The target is guinea pig eosinophil granule major basic protein 1. The site combines a strand near its amino terminus with neighboring helices, offering backbone hydrogen bonds beside aromatic and aliphatic side chains.

Target sequence: TRGYVMVGSARTFNEAQWVCQRCYRGNLASIHSFAFNYQVQCTSAGLNVAQVWIGGQLRGKGRCRRFVWVDRTVWNFAYWARGQPWGGRQRGRCVTLCARGGHWRRSHCGKRRPFVCTY

Starting 80-residue minibinder: DLIERDPFGDRVIHVDADLDLSPFPDAALRRPAGLEELLRYLRRKLRERPPGSRKARVIRLLMRLVRRAIRRLKAEEARQ

In silico complex, binder last:
Amino acid sequence: TRGYVMVGSARTFNEAQWVCQRCYRGNLASIHSFAFNYQVQCTSAGLNVAQVWIGGQLRGKGRCRRFVWVDRTVWNFAYWARGQPWGGRQRGRCVTLCARGGHWRRSHCGKRRPFVCTY
Amino acid sequence: DLIERDPFGDRVIHVDADLDLSPFPDAALRRPAGLEELLRYLRRKLRERPPGSRKARVIRLLMRLVRRAIRRLKAEEARQ
């Protein structure tokens, strides 16, 4: 098993990934099961935060767009909120986890949010 | 309290790798009965830790949230 850290300070997606890499020798978290998703959701509630960055990004163009984890593990699980991830282009290409319900949403990568690192 | 400060002064919660939830299938964690089994498991793990340890505090946080989830799901079942 691996550990994780929920960081309560708000940073952009790229800044958050940099912190995970440099300070924790890890990445923004990839999530591969509901059990781990549930743990992240519970921890976000412990910091009283509403949405946190996780390590998902939508990459590519047009019909070739696909979701990837920044830690390069396989995209084999998702827990999207109703109406996600598809929709208008202005939803953003980075992925958050909502503390209420544990569901994921797309968000603009420049927004500043708390985040979770795995290591 | 679980909240600590990292080297940047940011509020953080560290969660150790000691808790392994792999015995609980994803479908079970969506139902009151499966969450009740998880709660029993967490109670056993809590008893294995020194009182007041960080690992014990993490387990207590998870147990609180599991209890809340059980109550919510049971209330939803009763309305149907």

All structures and effects on binding here are computed, not measured.

Initially, binder Arg11, Ile13 and Val15 pair with the backbone of target Gly8, Met6 and Tyr4, while binder helices cover the target surface from Phe34 to Gly46. Each round mutates the running best, and mutations carry forward only where stated.

Round 1 introduces D6W and D26G. Binder Asp6 hydrogen bonds to target Tyr24, while Asp26 rests on target Phe34 and bonds to its backbone. With these mutations, predicted binding comes out weaker than for the starting design. The variant has no reliable pose; losing either hydrogen bond could contribute.

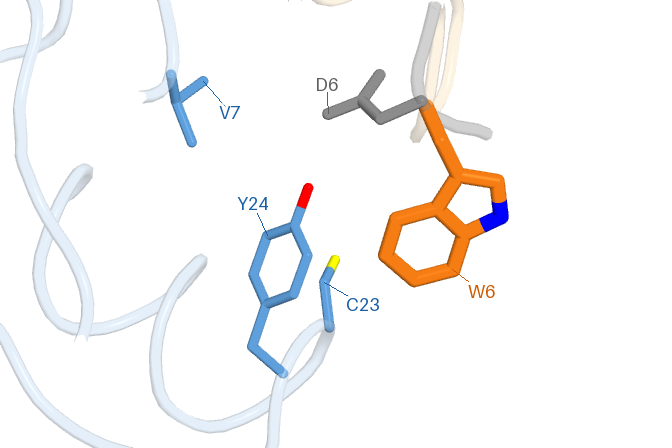
D6W is shown with the old side chain gray, the new one orange, and target Val7, Cys23 and Tyr24 blue. Dashes in these pictures mark polar contacts in a single prediction; the text counts only contacts that most of the models share.

Round 2 pairs H14R with L19I. Binder His14 touches target Val5 and Tyr24; Leu19 has no regular partner. The predicted outcome against the running best is a gain, and both mutations carry forward. Arg14 retains target Val5, and the Ile19 backbone hydrogen bonds to target Gln39. A better seated loop may be responsible, though neither mutation is tested alone.

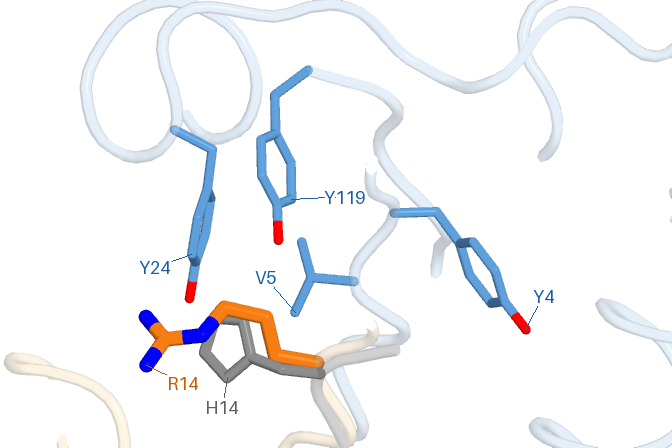
H14R beside target Val5, Tyr24 and Tyr119.

Round 3 combines D6Y, V15I and E76D. Binder Asp6 bonds to target Tyr24, Val15 pairs with target Tyr4, and Glu76 forms a salt bridge with target Arg100. In silico, the set should lower affinity. Ile15 preserves the pairing, but Tyr6 trades a hydrogen bond for packing and the shorter Asp76 loses the bridge, either a plausible cost.

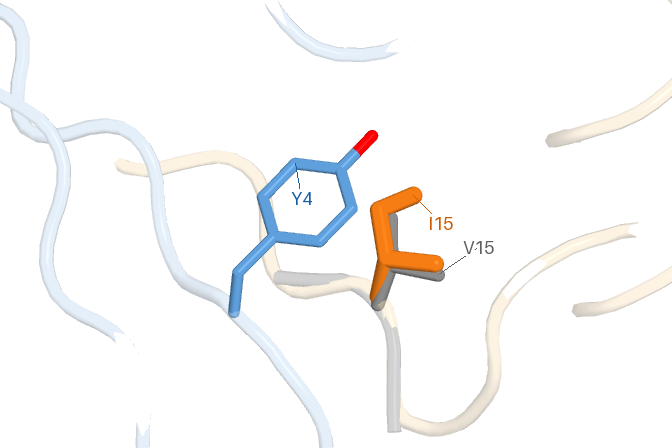
V15I beside target Tyr4.

Round 4 makes R14E and R68Y. Binder Arg14 lies against target Val5, and Arg68 grazes target Ala45. The pair likely makes a far looser binder, by prediction, than the running best. No dependable pose emerges, so contacts cannot explain the loss.

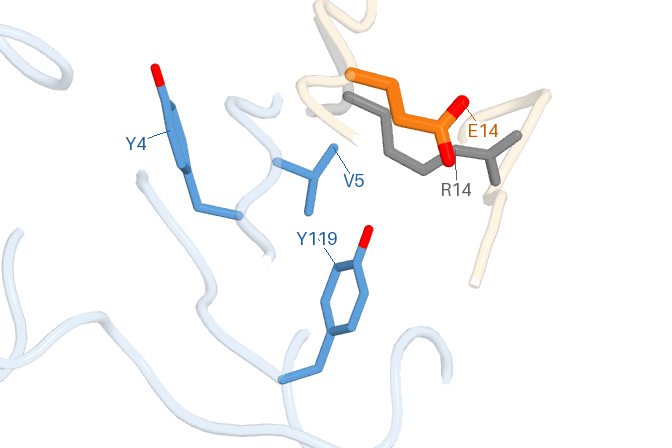
R14E near target Tyr4, Val5 and Tyr119.

Round 5 tries F8H and L61F. Binder Phe8 contacts target Cys23, and Leu61 brushes target Thr43. Predicted binding comes out about equal to the running best. Phe61 settles on target Thr43 and Gly46 while His8 scarcely reaches target Cys23, so the effects may cancel.

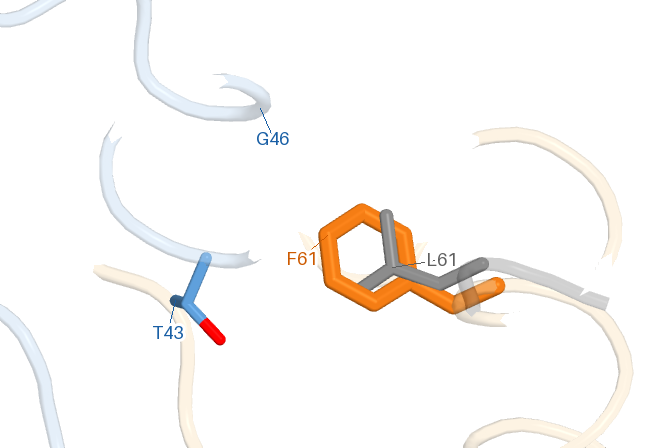
L61F beside target Thr43 and Gly46.

Round 6 brings I3V, R30E and P50E. Binder Ile3 touches target Leu47, Arg30 touches target Phe34, and Pro50 has no lasting contact. The computed outcome is a loss. Val3 keeps its partner and Glu50 stays free, but Glu30 leaves target Phe34, perhaps because a carboxylate suits an aromatic face poorly.

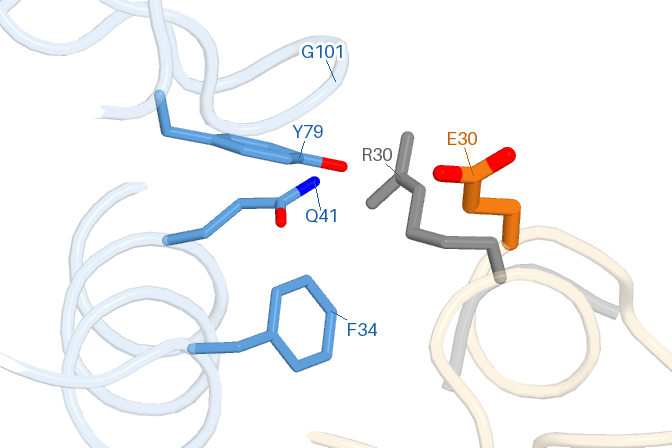
R30E near target Phe34 and Tyr79.

Round 7 applies R14K, L21P and L62M. Binder Arg14 meets target Val5, Leu21 meets target Gln39, and Leu62 skims target Cys42. In silico, these should lower affinity. The resulting pose is uncertain; proline may distort the loop, but the mutations cannot be separated.

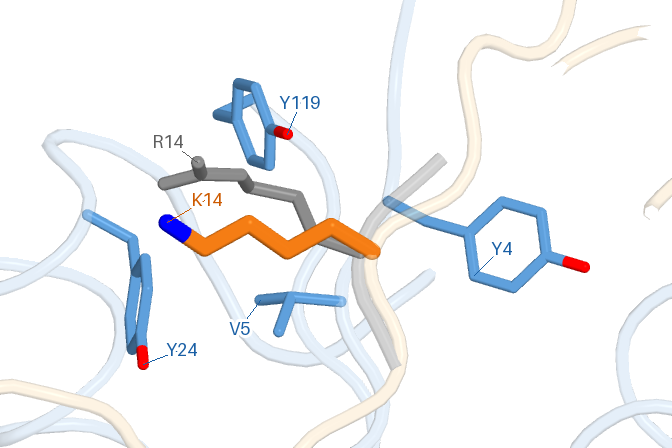
R14K near target Val5, Tyr24 and Tyr119.

Round 8 places D26E and L29E in the binder's first helix. Both original residues touch target Phe34, and Leu29 also touches target Tyr38. The pair is predicted to make a far looser binder, with no trustworthy pose. Replacing leucine with a charge against two aromatic rings is a likely cause.

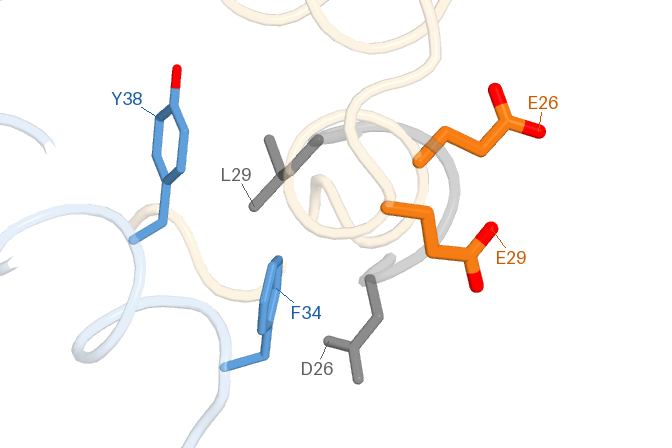
L29E and D26E, laid onto the earlier design's pose, beside target Phe34 and Tyr38.

Round 9 introduces P7E, A17P and L21F. Binder Pro7 has no regular partner, Ala17 grazes target Arg2 and Gly3, and Leu21 contacts target Gln39. Predicted binding comes out far stronger, and all three carry forward. Phe21 spreads over target Ala35, Tyr38 and Gln39, with a backbone hydrogen bond to the last. Pro17 sits against target Arg2 and Gly3, while Glu7 stays free. The larger ring probably fills the helical surface better, and proline may steady the loop.

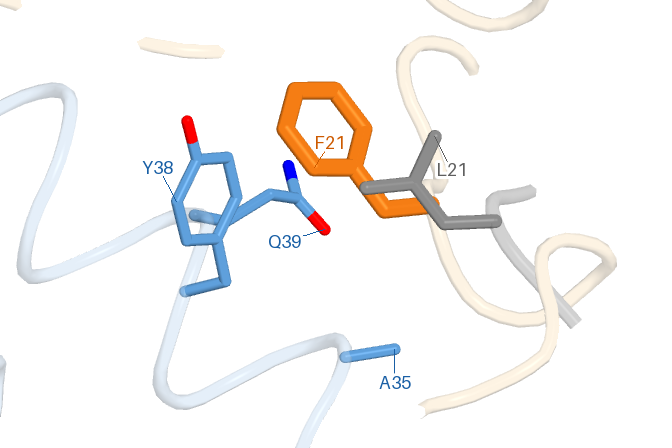
L21F beside target Ala35, Tyr38 and Gln39.

Round 10 combines I3V with the reversions P17A and F21L. Binder Ile3 touches target Leu47; Pro17 and Phe21 hold the contacts just described. The predicted outcome is a large loss. Val3 keeps its contact, but Ala17 only brushes the target and Leu21 retains just target Ala35. This supports a role for Pro17, Phe21 or both.

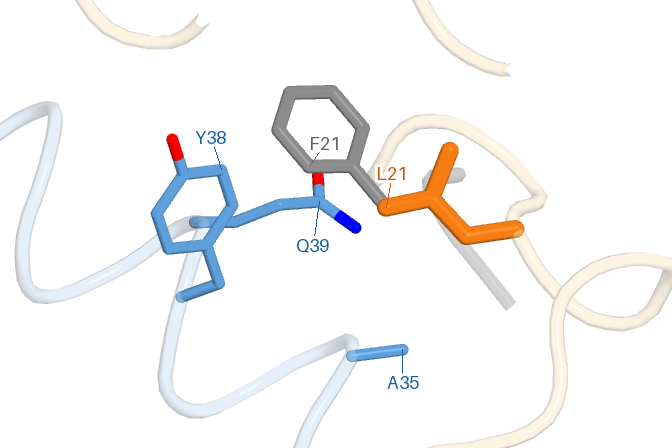
F21L beside target Ala35, Tyr38 and Gln39.

Round 11 makes D6L, D20L and L35M. Binder Asp6 now skims target Tyr24, Asp20 touches target Thr1, and Leu35 touches target Tyr38. In silico, the set should lower affinity sharply. Leu6 disengages, Met35 keeps its partner, and Leu20 adds target Tyr4 and Phe36. Binder Asp10 and Ile3 lose target Ser9 and Leu47, respectively, which may outweigh the added packing.

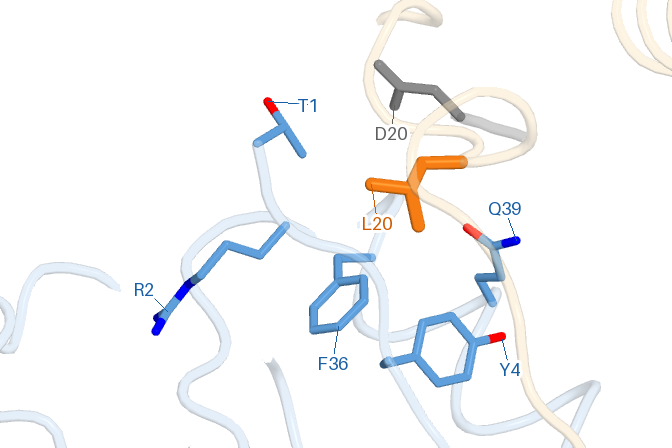
D20L near target Thr1, Tyr4 and Phe36.

Round 12 repeats F8H and L61F in the current background, where binder Phe8 lacks a stable contact and Leu61 grazes target Gly46. The pair is expected to make a looser binder. His8 stays free and Phe61 covers target Ala45 and Gly46, but binder Leu65 loses target Gly46 and Leu29 loses target Tyr38. The ring may displace existing packing.

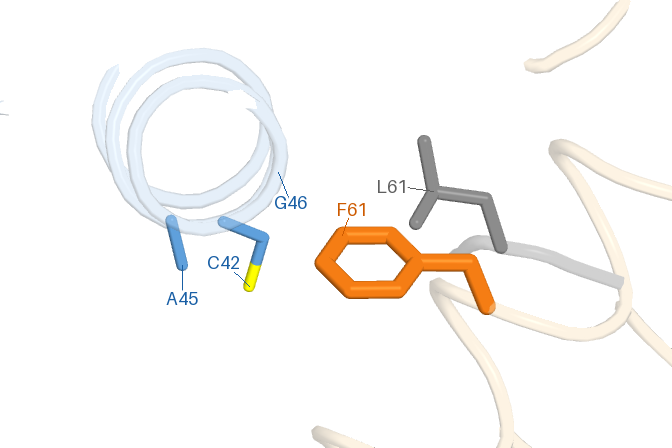
L61F near target Cys42, Ala45 and Gly46.

Round 13 tries F8M, D20T and L35I. Binder Phe8 is unengaged, Asp20 meets target Thr1, and Leu35 meets target Tyr38. Modelled binding comes out weaker. Met8 reaches target Cys23 and Ile35 holds its contact, but Thr20 only skims the target and binder Leu29 again loses target Tyr38, possibly at a net cost.

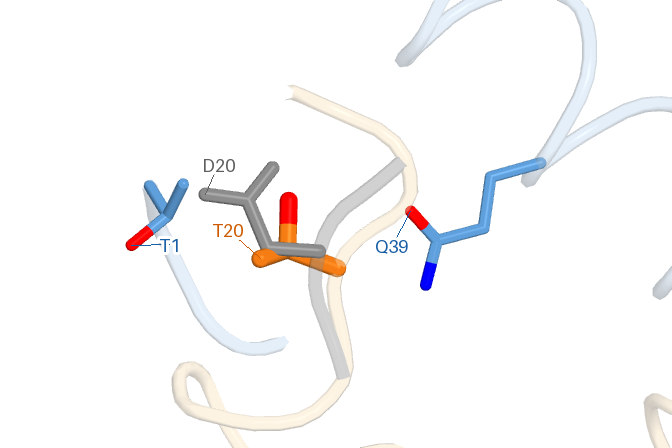
D20T near target Thr1 and Gln39.

Round 14 brings F21Y, F24V and R30Y. Binder Phe21 spans target Ala35, Tyr38 and Gln39; Phe24 brushes target Ala35; Arg30 contacts target Phe34 and hydrogen bonds to target Tyr79. The computed outcome is a large loss. Without a reliable pose, disruption along this helical face is only an inference.

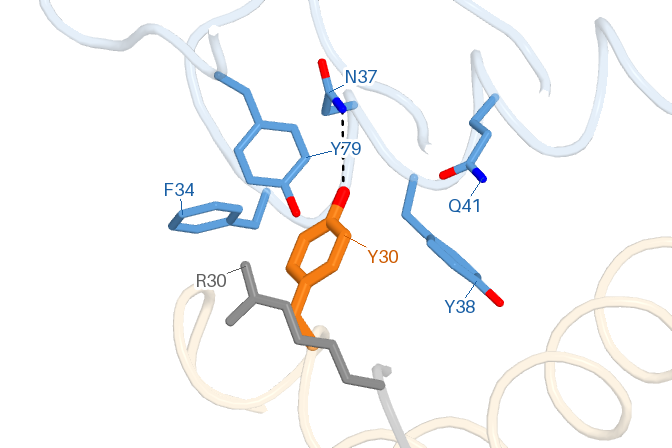
R30Y near target Phe34, Tyr38 and Tyr79.

Round 15 applies I13P, R14K and A69V. Binder Ile13 pairs with target Met6 and nestles against target Thr43, Gly46 and Leu47. Arg14 touches target Val5 and Tyr119, and Ala69 grazes target Tyr38. In silico, these should greatly lower affinity. The pose is unresolved, but proline lacks an amide hydrogen and probably breaks the strand pairing.

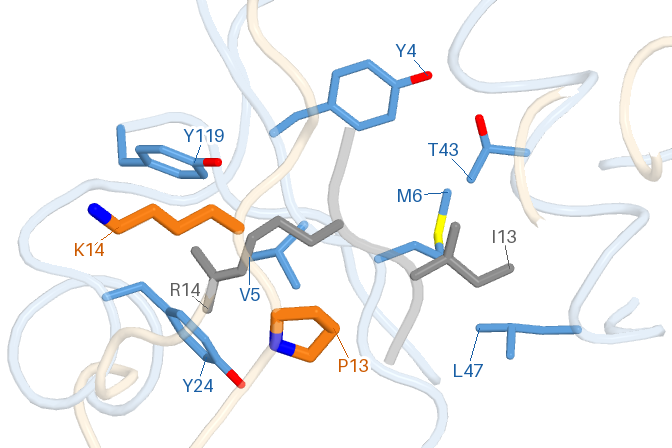
I13P and R14K, laid onto the earlier design's pose, near target Val5, Met6 and Leu47.

Round 16 combines D6I, R11W and D26L. Binder Asp6 skims target Tyr24, Arg11 pairs with target Gly8 and touches target Leu47, and Asp26 rests on target Phe34. The set is predicted to make a far looser binder. All three exchange charge for hydrophobic bulk, but no dependable pose shows which matters.

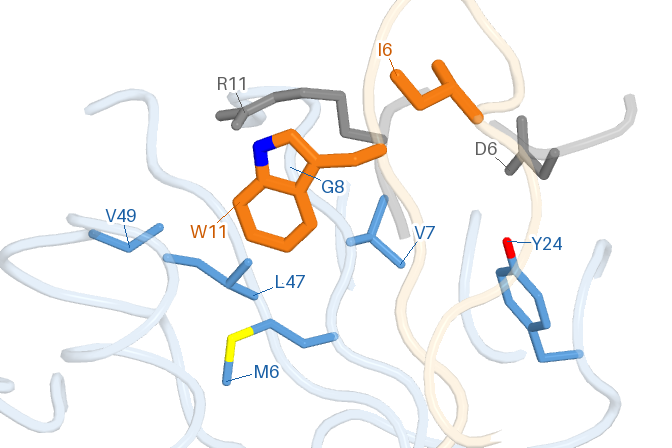
R11W and D6I near target Gly8, Tyr24 and Leu47.

Round 17 introduces S22A, R30K and L38Y. Binder Ser22 and Leu38 graze target Ala35 and Tyr38, respectively, and Arg30 engages target Phe34 and Tyr79. Predicted binding comes out far weaker. Lys30 keeps only target Phe34, and the other new residues make no lasting contact. Binder Ile19 and Phe21 lose their hydrogen bonds to target Gln39, suggesting an unseated loop.

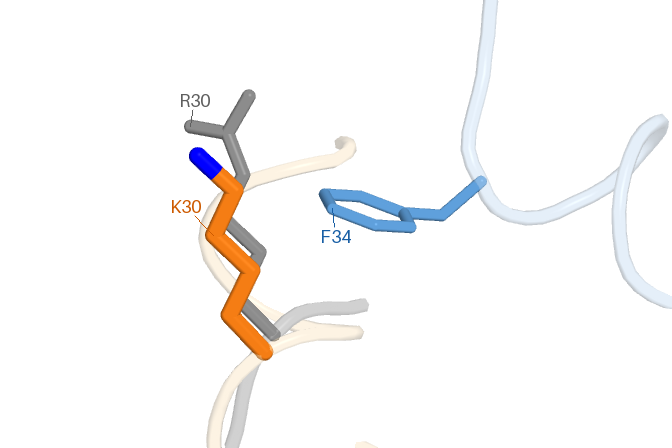
R30K beside target Phe34, with the old binder laid onto the new pose.

Round 18 makes D10N, R30K and A69R. Binder Asp10 hydrogen bonds to target Ser9, Arg30 engages target Phe34 and Tyr79, and Ala69 brushes target Tyr38. The predicted outcome is a large gain, and all three carry forward. Asn10 touches target Val7 and hydrogen bonds to target Tyr24, Lys30 retains target Phe34, and Arg69 lies against target Tyr38. Since R30K also appears in the preceding loss, the neutral amide and the long arginine are likelier contributors, though neither is isolated.

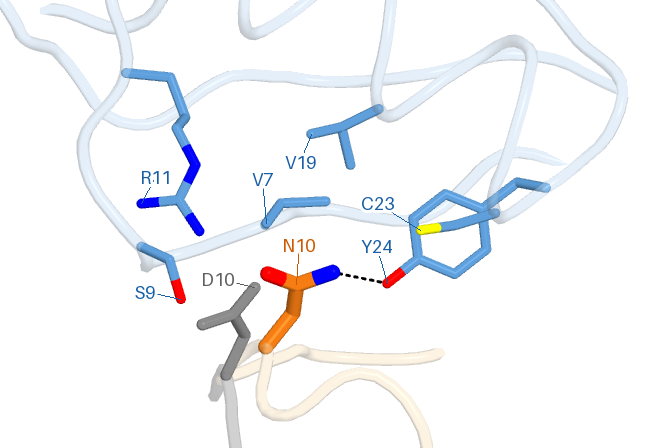
D10N near target Val7, Ser9 and Tyr24.

Round 19 tries I13L, F21Y and L35M. Binder Ile13 contacts target Met6, Thr43, Gly46 and Leu47; Phe21 spans target Ala35, Tyr38 and Gln39; Leu35 skims target Tyr38. In silico, the set should lower affinity sharply. Leu13 keeps its backbone pairing but loses target Gly46 and Leu47. Tyr21 hydrogen bonds to target Gln39 but leaves target Tyr38, which Met35 now contacts more fully. Exact side-chain shape appears to matter at binder positions 13 and 21.

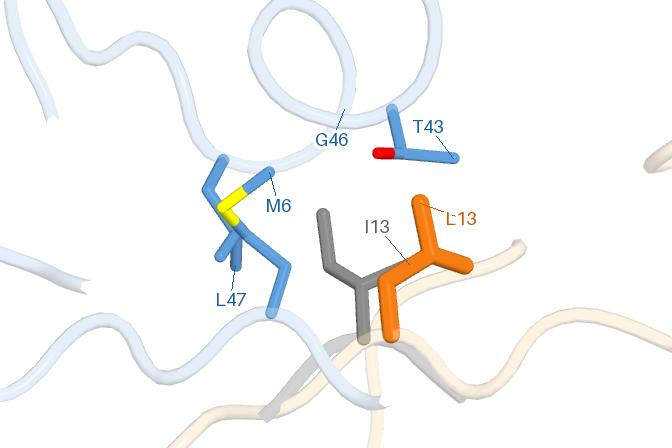
I13L beside target Met6, Thr43, Gly46 and Leu47.

The best design overall comes from round 18. It carries P7E, D10N, H14R, A17P, L19I, L21F, R30K and A69R, and is predicted to bind far better than the start.

Its sequence: DLIERDEFGNRVIRVDPDIDFSPFPDAALKRPAGLEELLRYLRRKLRERPPGSRKARVIRLLMRLVRRRIRRLKAEEARQ

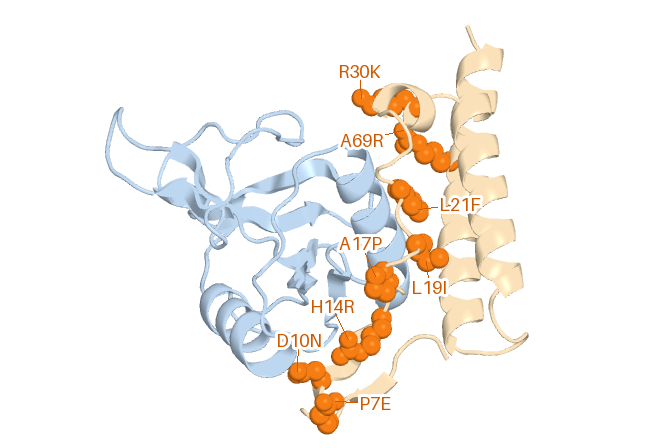
The whole final complex, with the target pale blue, the binder pale orange and side chains that differ from the start as orange spheres.

The predictions favor a binder that pairs with the target's strand while covering the adjacent helix. Binder Arg11 and Ile13 supply backbone bonds to target Gly8 and Met6, with the branched isoleucine also reaching the helix. Nearby, the favored design offers Asn10 to target Tyr24 and Arg14 to target Val5. Its loop combines Pro17, backbone bonds to target Gln39, and Phe21 across target Ala35 and Tyr38. Hydrophobic Leu29 and long cationic side chains at binder positions 30 and 69 cover target Phe34 and Tyr38, while leucines 61, 62 and 65 cover target Cys42, Ala45 and Gly46.

Because mutations come in groups, individual preferences remain inferences. The predictions disfavor proline at binder positions 13 or 21, glutamate at 14, 29 or 30, and even close substitutes for Ile13 and Phe21. Added hydrophobic bulk is likewise disfavored where it comes at the expense of existing contacts.